The binder, a nanobody, covers a surface of the killer suppression protein HigA from Alphaproteobacteria where a largely nonpolar patch of strands meets two loops. One loop is rich in glycine and carries an aspartate, and the other is rich in proline and carries an arginine. All structures and outcomes here come from comparing computed models, not from measurement.

Target sequence: MELSFANAAIEKLCSNEREMKRRYGNDGARKLKTRLSELDAADRVGDLAAGNPHQLTGDLAGQYSLRLNGGNRLILAPVPPVPRAEDGSIAWAMVEHVMIMEIGDYHD

Starting nanobody sequence: QVQLQESGGGLVQPGGSLRLSCAASGSISSIAMMGWYRQAPGKQREPVAISFSNGATWYAEPVKGRFTISRDNAQNKVYLQMNSLKPEDTAVYYCWLLIGYTGRESWGQGTQVTVSS

Co-folded model of the target and the binder:
Amino acid sequence: MELSFANAAIEKLCSNEREMKRRYGNDGARKLKTRLSELDAADRVGDLAAGNPHQLTGDLAGQYSLRLNGGNRLILAPVPPVPRAEDGSIAWAMVEHVMIMEIGDYHD
Amino acid sequence: QVQLQESGGGLVQPGGSLRLSCAASGSISSIAMMGWYRQAPGKQREPVAISFSNGATWYAEPVKGRFTISRDNAQNKVYLQMNSLKPEDTAVYYCWLLIGYTGRESWGQGTQVTVSS
């Protein structure tokens, strides 16, 4: 699917394995690369299986999460147009374009 | 319920500029995304520029470098500065917002932008 990045720092991190390793270690870099490859290969969010894909609660309610190493997560937002379910909610399974909003430690 | 009111549309020559404004009123508790779509004659409505709650912005490729989205959070307004306008930018422009990521959205009535000599 199509990916966008919230800022240049996140874009650089997601395109530079040395930076990933420096920030998250070898295991974290490996997992981040795998999640990015799975995102790139999938047609839509509903095709994702690894990393416990789910919507967040609290202050990030409705954003989507993929697990990395430890407590680190990849936080996603839909880039419009946003698909709708019959009940008017976001049809996340049909989302084909995401923005990588944050990469870091989160407490659900 | 959130209500959106656009202003600033009009007729301009190629190369000209316009600034669109959108004022949001009503129950504005948690805006996840706010921005602009456009619909040209005979085409589908498409996103143009989006401001996210964390300050990130997104622009459609045809408008990158020419359009700038900004917010006035104190007045609950969003702006679209459109520079170097082209005939291809001719469309009805709609203000749009998403309340949280749980899916409630609101649309403005639209403002016409026409780029023609």
């Amino acid at each position: 699917m199509e990916l966008s990045f919230a800022n240049a720092a996140i874009e650089k991190l997601c395109s530079n394995e040395r930076e990933m390793k420096r920030r998250y270690g070898n295991d974290g870099a490996r997992k981040l690369k795998t999640r990015l490859s799975e995102l790139d290969a999938a047609d839509r969010v509903g095709d994702l299986a690894a990393g416990n894909p789910h919507q967040l609660t609290g202050d990030l309610a409705g954003q989507y999460s993929l697990r990395l190493n430890g407590g680190n997560r990849l936080i996603l937002a839909p880039v419009p147009p946003v698909p709708r379910a019959e009940d008017g909610s976001i049809a996340w399974a049909m989302v084909e374009h995401v923005m990588i909003m944050e990469i870091g430690d989160y407490h659900d | 319920q959130v209500q959106l009111q656009e202003s600033g549309g009009g007729l301009v020559q190629p190369g000209g500029s316009l600034r669109l404004s959108c004022a949001a009123s009503g129950s504005i508790s948690s805006i996840a995304m706010m921005g602009w779509y456009r619909q040209a004659p005979g085409k589908q409505r498409e996103p143009v520029a989006i401001s996210f709650s964390n300050g990130a912005t997104w622009y459609a490729e045809p408008v990158k470098g020419r359009f700038t989205i900004s917010r006035d959070n104190a007045q609950n307004k969003v702006y679209l500065q459109m520079n170097s306008l082209k005939p291809e930018d001719t469309a009805v422009y709609y203000c749009w917002l998403l309340i949280g990521y749980t899916g409630r959205e609101s649309w403005g009535q639209g403002t016409q932008v026409t780029v023609s000599s």

Numbering is sequential along each chain and follows no antibody scheme. At the start, binder M33, Y37, P47, I50 and W96 surround target P80, CDR2 lies across the strands, and CDR3 reaches target R84. Each variant is made from and compared with the baseline, the best design so far.

The first variant changes F to L at position 52, A to T at 56 and R to W at 104. F52 rests on target A77, M99 and M101, A56 meets target A6, and R104 grazes target R84. Together the substitutions are predicted to strongly disfavor binding. No reliable pose emerges, possibly because the strands lose their aromatic cover.

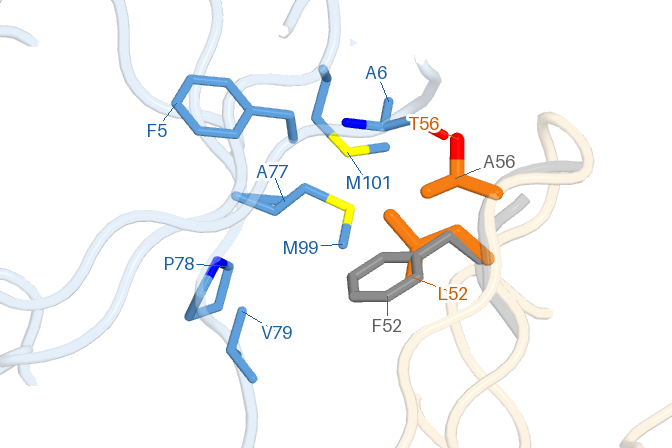
F to L at 52 and A to T at 56 on the earlier pose, with old side chains gray, new ones orange and target residues, including A6, A77 and M99, blue. Only one of the repeated predictions is pictured each time, with dashes for its possible hydrogen bonds; the text follows the consensus of the predictions, so the two can differ.

In CDR3, L to I at position 98 accompanies G to A at 100. L98 brushes target R84 and I90, while G100 has no steady partner. Modelled binding is looser. A100 only skims target G58 and A61, I98 leaves target I90, and binder N54 stops packing against target M101, so the loop changes may disturb the fit elsewhere.

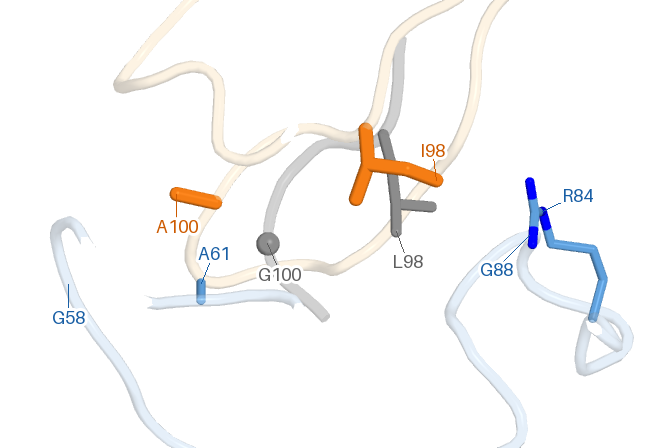
L to I at 98 and G to A at 100 near target A61 and R84, with the old binder laid onto the new pose.

Another variant changes Y to R at position 101, G to V at 103 and E to D at 105. Y101 lies against target G62, Q63, A77 and P78, while target R84 takes a backbone hydrogen bond from G103 and a salt bridge from E105. The nanobody is now predicted to bind more readily, and this becomes the baseline. Both links to R84 survive, V103 adds packing against target I90, and R101 only grazes target G58 and A61. The new nonpolar contact may help, though no substitution is isolated.

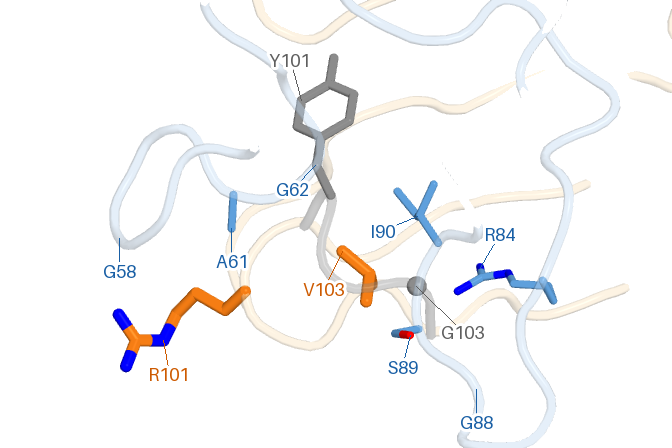
G to V at 103 and Y to R at 101 near target A61, R84 and I90.

R to I at position 101 replaces the arginine that grazes target G58 and A61. It is predicted to disfavor binding. Isoleucine makes the same faint contacts, which leaves the decline unexplained.

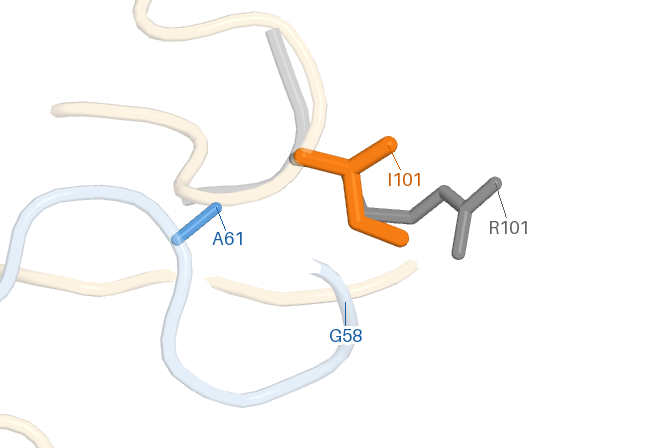
R to I at 101 beside target G58 and A61.

A to F at position 32 alters a CDR1 residue with no steady target contact. Computed binding is much tighter, and the variant becomes the baseline. F32 packs against target G62, Q63, A77 and M101, probably filling space between loop and strands, partly where binder Y101 lay. Binder R101 also gains packing against target G58 and a salt bridge to target D59, although N54 loses a hydrogen bond to the target backbone.

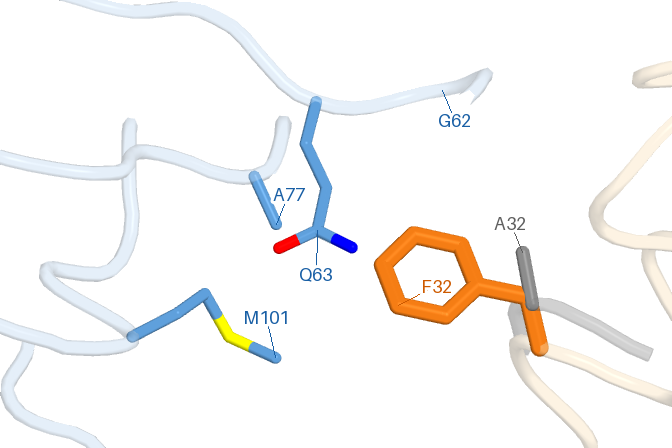
A to F at 32 among target G62, Q63, A77 and M101.

F to Y at position 52 is paired with I to D at 99. F52 covers target A77, M99 and M101, whereas I99 has no steady contact. The nanobody is expected to bind more readily, and both substitutions enter the baseline. Y52 keeps the ring's packing and adds a hydrogen bond to the backbone of target P78. Since D99 also lacks a partner, the new hydroxyl is a plausible but unproven cause.

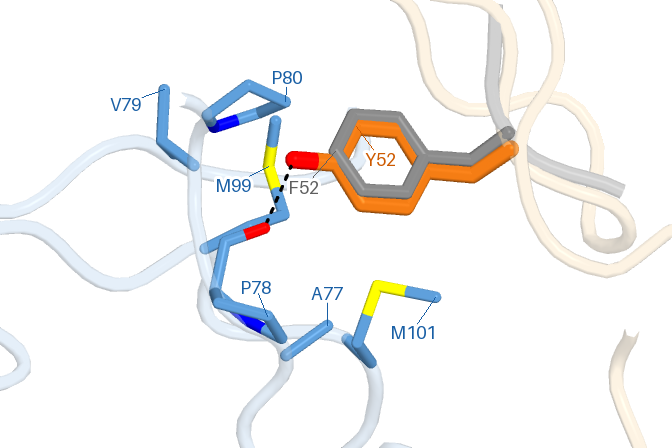
F to Y at 52 beside target A77, P78, M99 and M101.

G to V at position 100 adds a branched side chain where the binder now skims target G58, D59 and A61. In the model this strongly disfavors binding. V100 packs against target A61 and G62, but binder V103 loses target A61 and binder P47 loses target P81. The loop may need glycine's small size or flexibility.

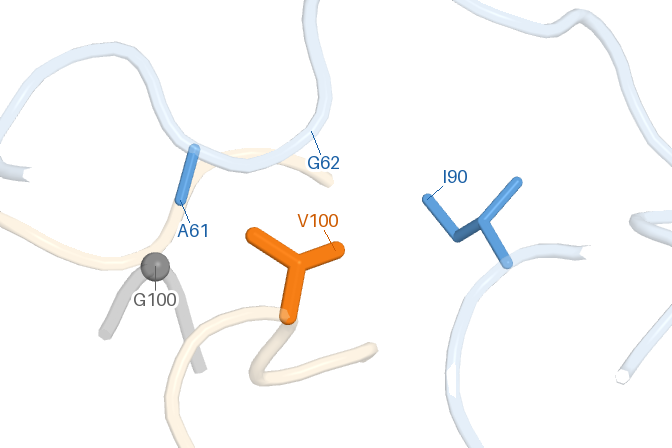
G to V at 100 near target A61 and G62, with the old binder laid onto the new pose.

The next variant changes F to W at position 32, Y to A at 52 and V to F at 103. The two original rings share target A77 and M101, and V103 touches target A61 and I90. Predicted binding is much looser, and no dependable pose is found. Crowding at 32 or 103 and a cavity at 52 could each contribute.

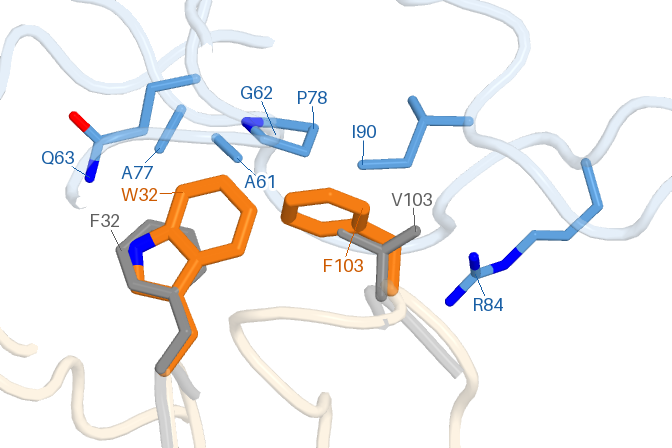
F to W at 32 and V to F at 103 near target Q63, A77 and I90.

R to H at position 101 replaces the salt bridge partner of target D59. The nanobody is predicted to bind about as before, and the baseline keeps arginine. H101 only brushes target G58, D59 and A61, suggesting that the bridge is dispensable.

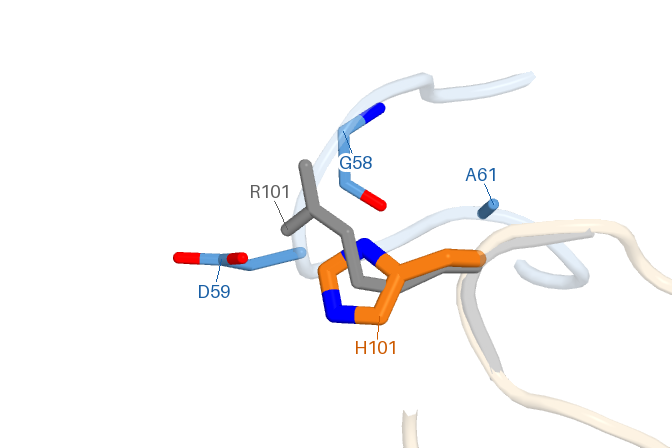
R to H at 101 beside target G58, D59 and A61.

F to A at position 32 comes with D to L at 105. F32 sits between the target's glycine-rich loop and strands, and D105 pairs with target R84. The combination is computed to strongly disfavor binding. A32 reaches only target A61, and L105 touches R84 without balancing its charge. The pose shifts and binder M33 and Y37 leave target P80, probably because two anchors weaken at once.

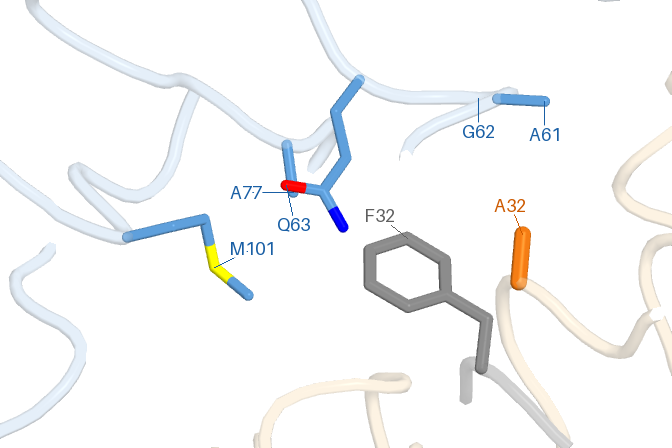
F to A at 32 near target A61, G62, Q63 and A77.

Another variant changes N to Y at position 54, L to I at 98 and D to L at 105. In the baseline, N54 hydrogen bonds to the backbone of target M101, L98 grazes target R84 and D105 pairs with that arginine. Modelled binding is much looser. Y54 only skims target L60 and Q63, and L105 scarcely meets R84. Losing two polar links likely outweighs the packing of I98 against target V82.

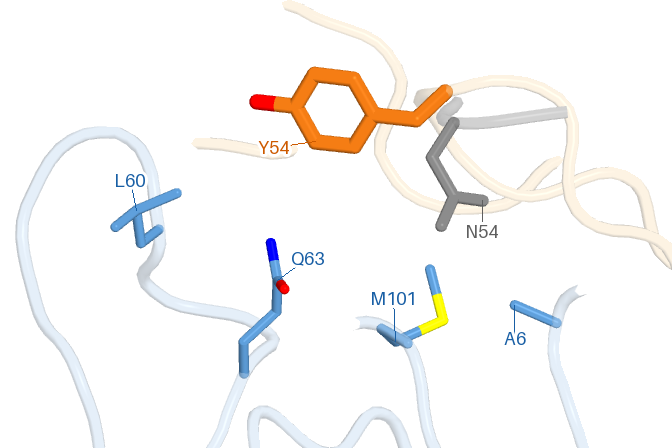
N to Y at 54 near target L60, Q63 and M101.

W to T at position 58 replaces a large ring lying on target V79 and H97. The nanobody is expected to bind much as before, and the baseline stands. T58 keeps only V79, so covering H97 appears to add little.

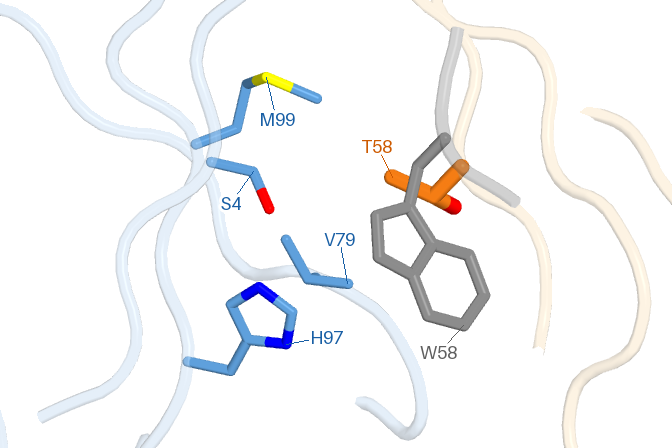
W to T at 58 beside target V79 and H97.

I to M at position 50 and W to F at 58 alter residues that touch target P80 and target V79 and H97, respectively. Their predicted influence on binding is roughly neutral, and neither is carried forward. Both new side chains keep the same partners, consistent with tolerance for similar nonpolar groups.

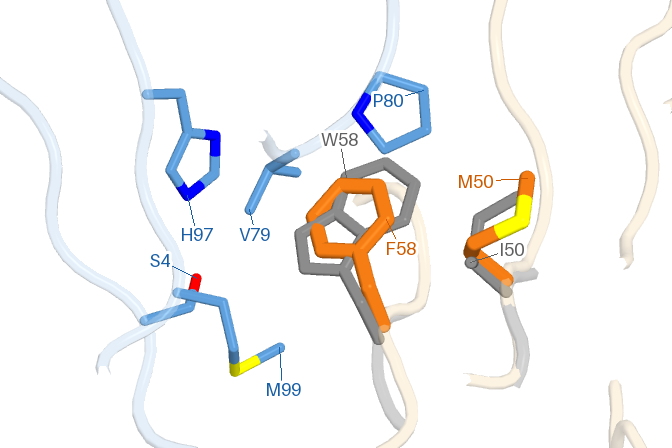
W to F at 58 and I to M at 50 beside target V79, P80 and H97.

F to Y at position 32 adds a hydroxyl to the ring contacting target G62, Q63, A77 and M101. Computed binding is looser. Y32 hydrogen bonds to the backbone of G62 but no longer packs against A77 or M101. Unlike at position 52, accommodating the hydroxyl seems to draw the ring off its nonpolar partners.

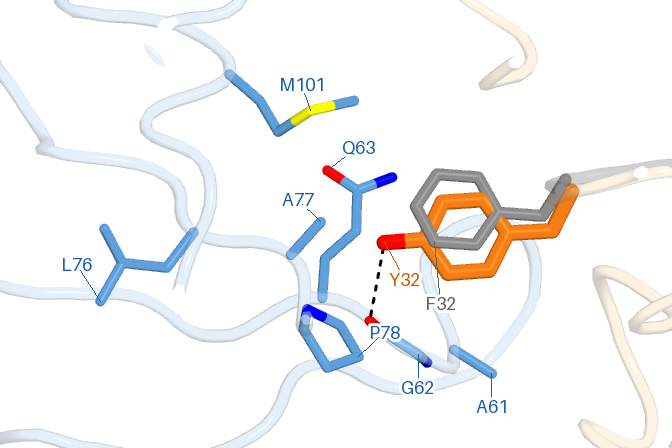
F to Y at 32 among target G62, Q63, A77 and M101.

Within CDR3, R to G at position 101, V to G at 103 and R to I at 104 come together. R101 pairs with target D59, V103 rests on target A61 and I90, and R104 grazes target R84. The nanobody is predicted to bind far less readily. G103 keeps the backbone hydrogen bond to R84, but the valine's packing and the D59 bridge disappear. Two extra glycines may also leave the loop too mobile.

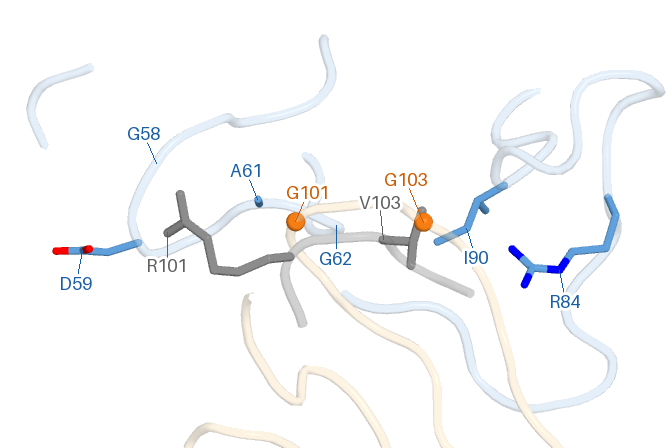
V to G at 103 and R to G at 101 near target D59, R84 and I90.

G to Y at position 100 joins V to Q at 103. G100 skims the target's glycine-rich loop, and V103 contacts target A61 and I90. The pair is predicted to strongly disfavor binding. Y100 meets A61, and Q103 touches target S89 and hydrogen bonds to the I90 backbone, while binder F32 loses target G62. The new contacts apparently cannot offset bulk at 100, the loss of valine, or both.

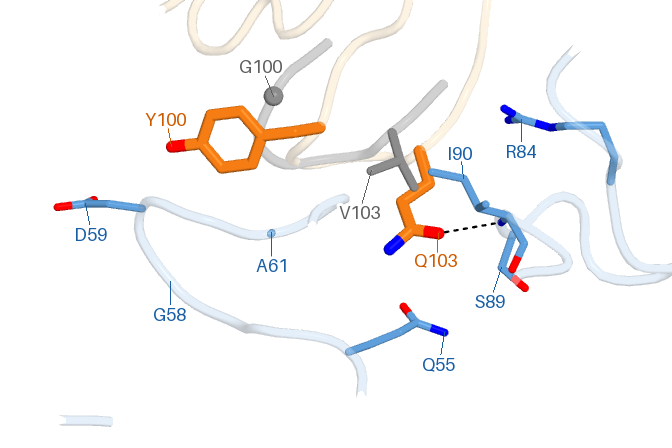
V to Q at 103 and G to Y at 100 near target A61, S89 and I90.

A further variant changes F to L at position 32, Y to N at 52 and R to G at 104. Both rings cover target A77 and M101, while R104 brushes target R84. Expected binding is much looser. The binder cannot be placed reliably, perhaps because the smaller side chains leave the strands poorly covered.

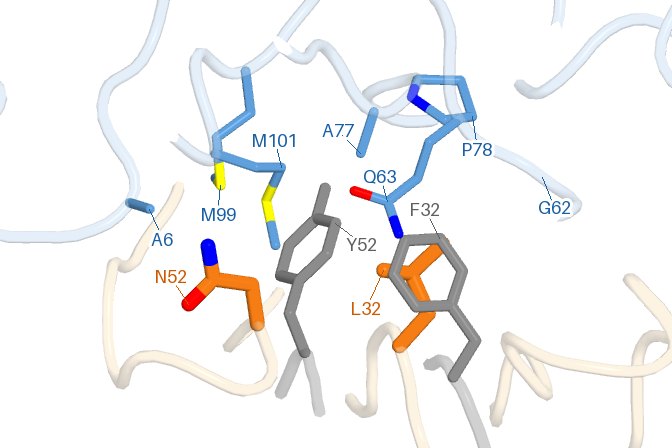
F to L at 32 and Y to N at 52 near target A77, M99 and M101.

L to R at position 98 replaces a leucine in light contact with target R84. In the model the nanobody binds far less readily. R98 brings a positive charge close to R84, making repulsion the likely cause, and binder Y37 and W96 lose contacts with the target's proline-rich loop.

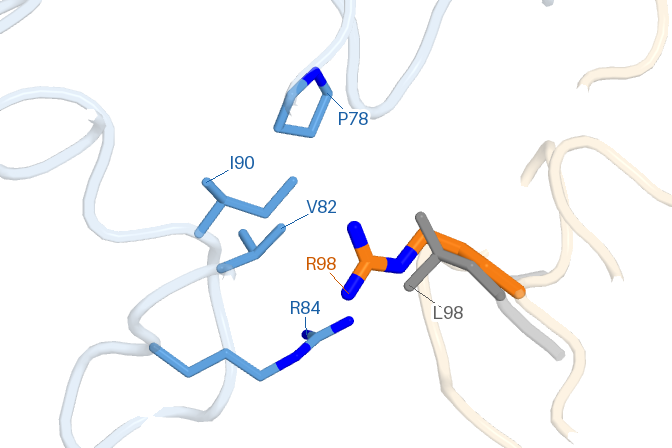
L to R at 98 near target V82, R84 and I90.

A to W at position 56 enlarges a side chain that sits against target A6 and M99. This is predicted to strongly disfavor binding. W56 keeps both partners and adds target S4 and a hydrogen bond to the backbone of target F5. However, binder F32 loses target M101 and binder V103 loses target A61, suggesting that the bulk unsettles the wider fit.

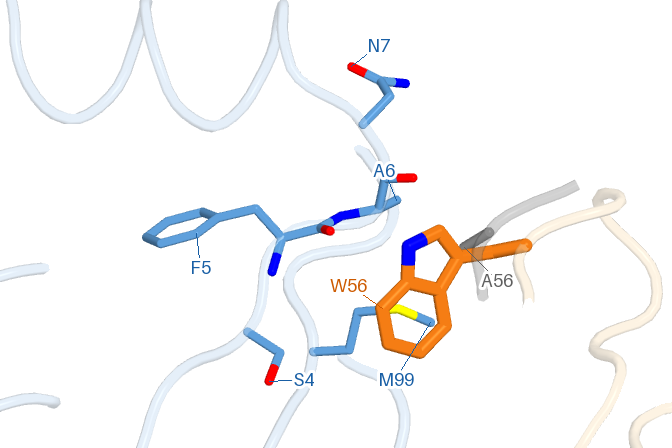
A to W at 56 beside target S4, F5, A6 and M99.

The best design overall carries A to F at position 32, F to Y at 52, I to D at 99, Y to R at 101, G to V at 103 and E to D at 105. Its interface is modelled with confidence, and its predicted binding is much stronger than that of the starting nanobody.

Final sequence: QVQLQESGGGLVQPGGSLRLSCAASGSISSIFMMGWYRQAPGKQREPVAISYSNGATWYAEPVKGRFTISRDNAQNKVYLQMNSLKPEDTAVYYCWLLDGRTVRDSWGQGTQVTVSS

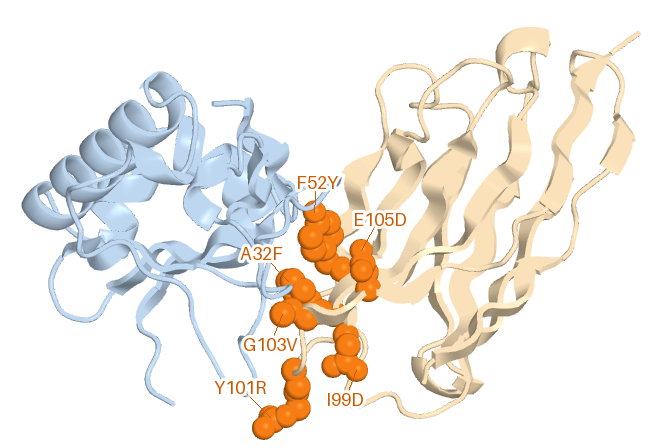
The final complex, with the target pale blue, the binder pale orange and side chains that differ from the start as orange spheres.

Against this target, the predictions favor two aromatic rings over target A77 and M101. Phenylalanine at binder position 32 has the clearest support, and tyrosine at 52 can also bond to the target backbone. The favored design keeps nonpolar side chains around target P80 and glycine at 100. It also has asparagine at 54, valine at 103 against target I90 and an acidic residue at 105 facing target R84, though evidence for these three comes only from combined substitutions. Positions 50 and 58 tolerate some change, and 101 appears to prefer polar arginine or histidine to isoleucine. The predictions argue against bulk at 56 or 100, a hydroxyl on the ring at 32, a positive charge at 98, and any added local contact that costs packing across the rest of the interface.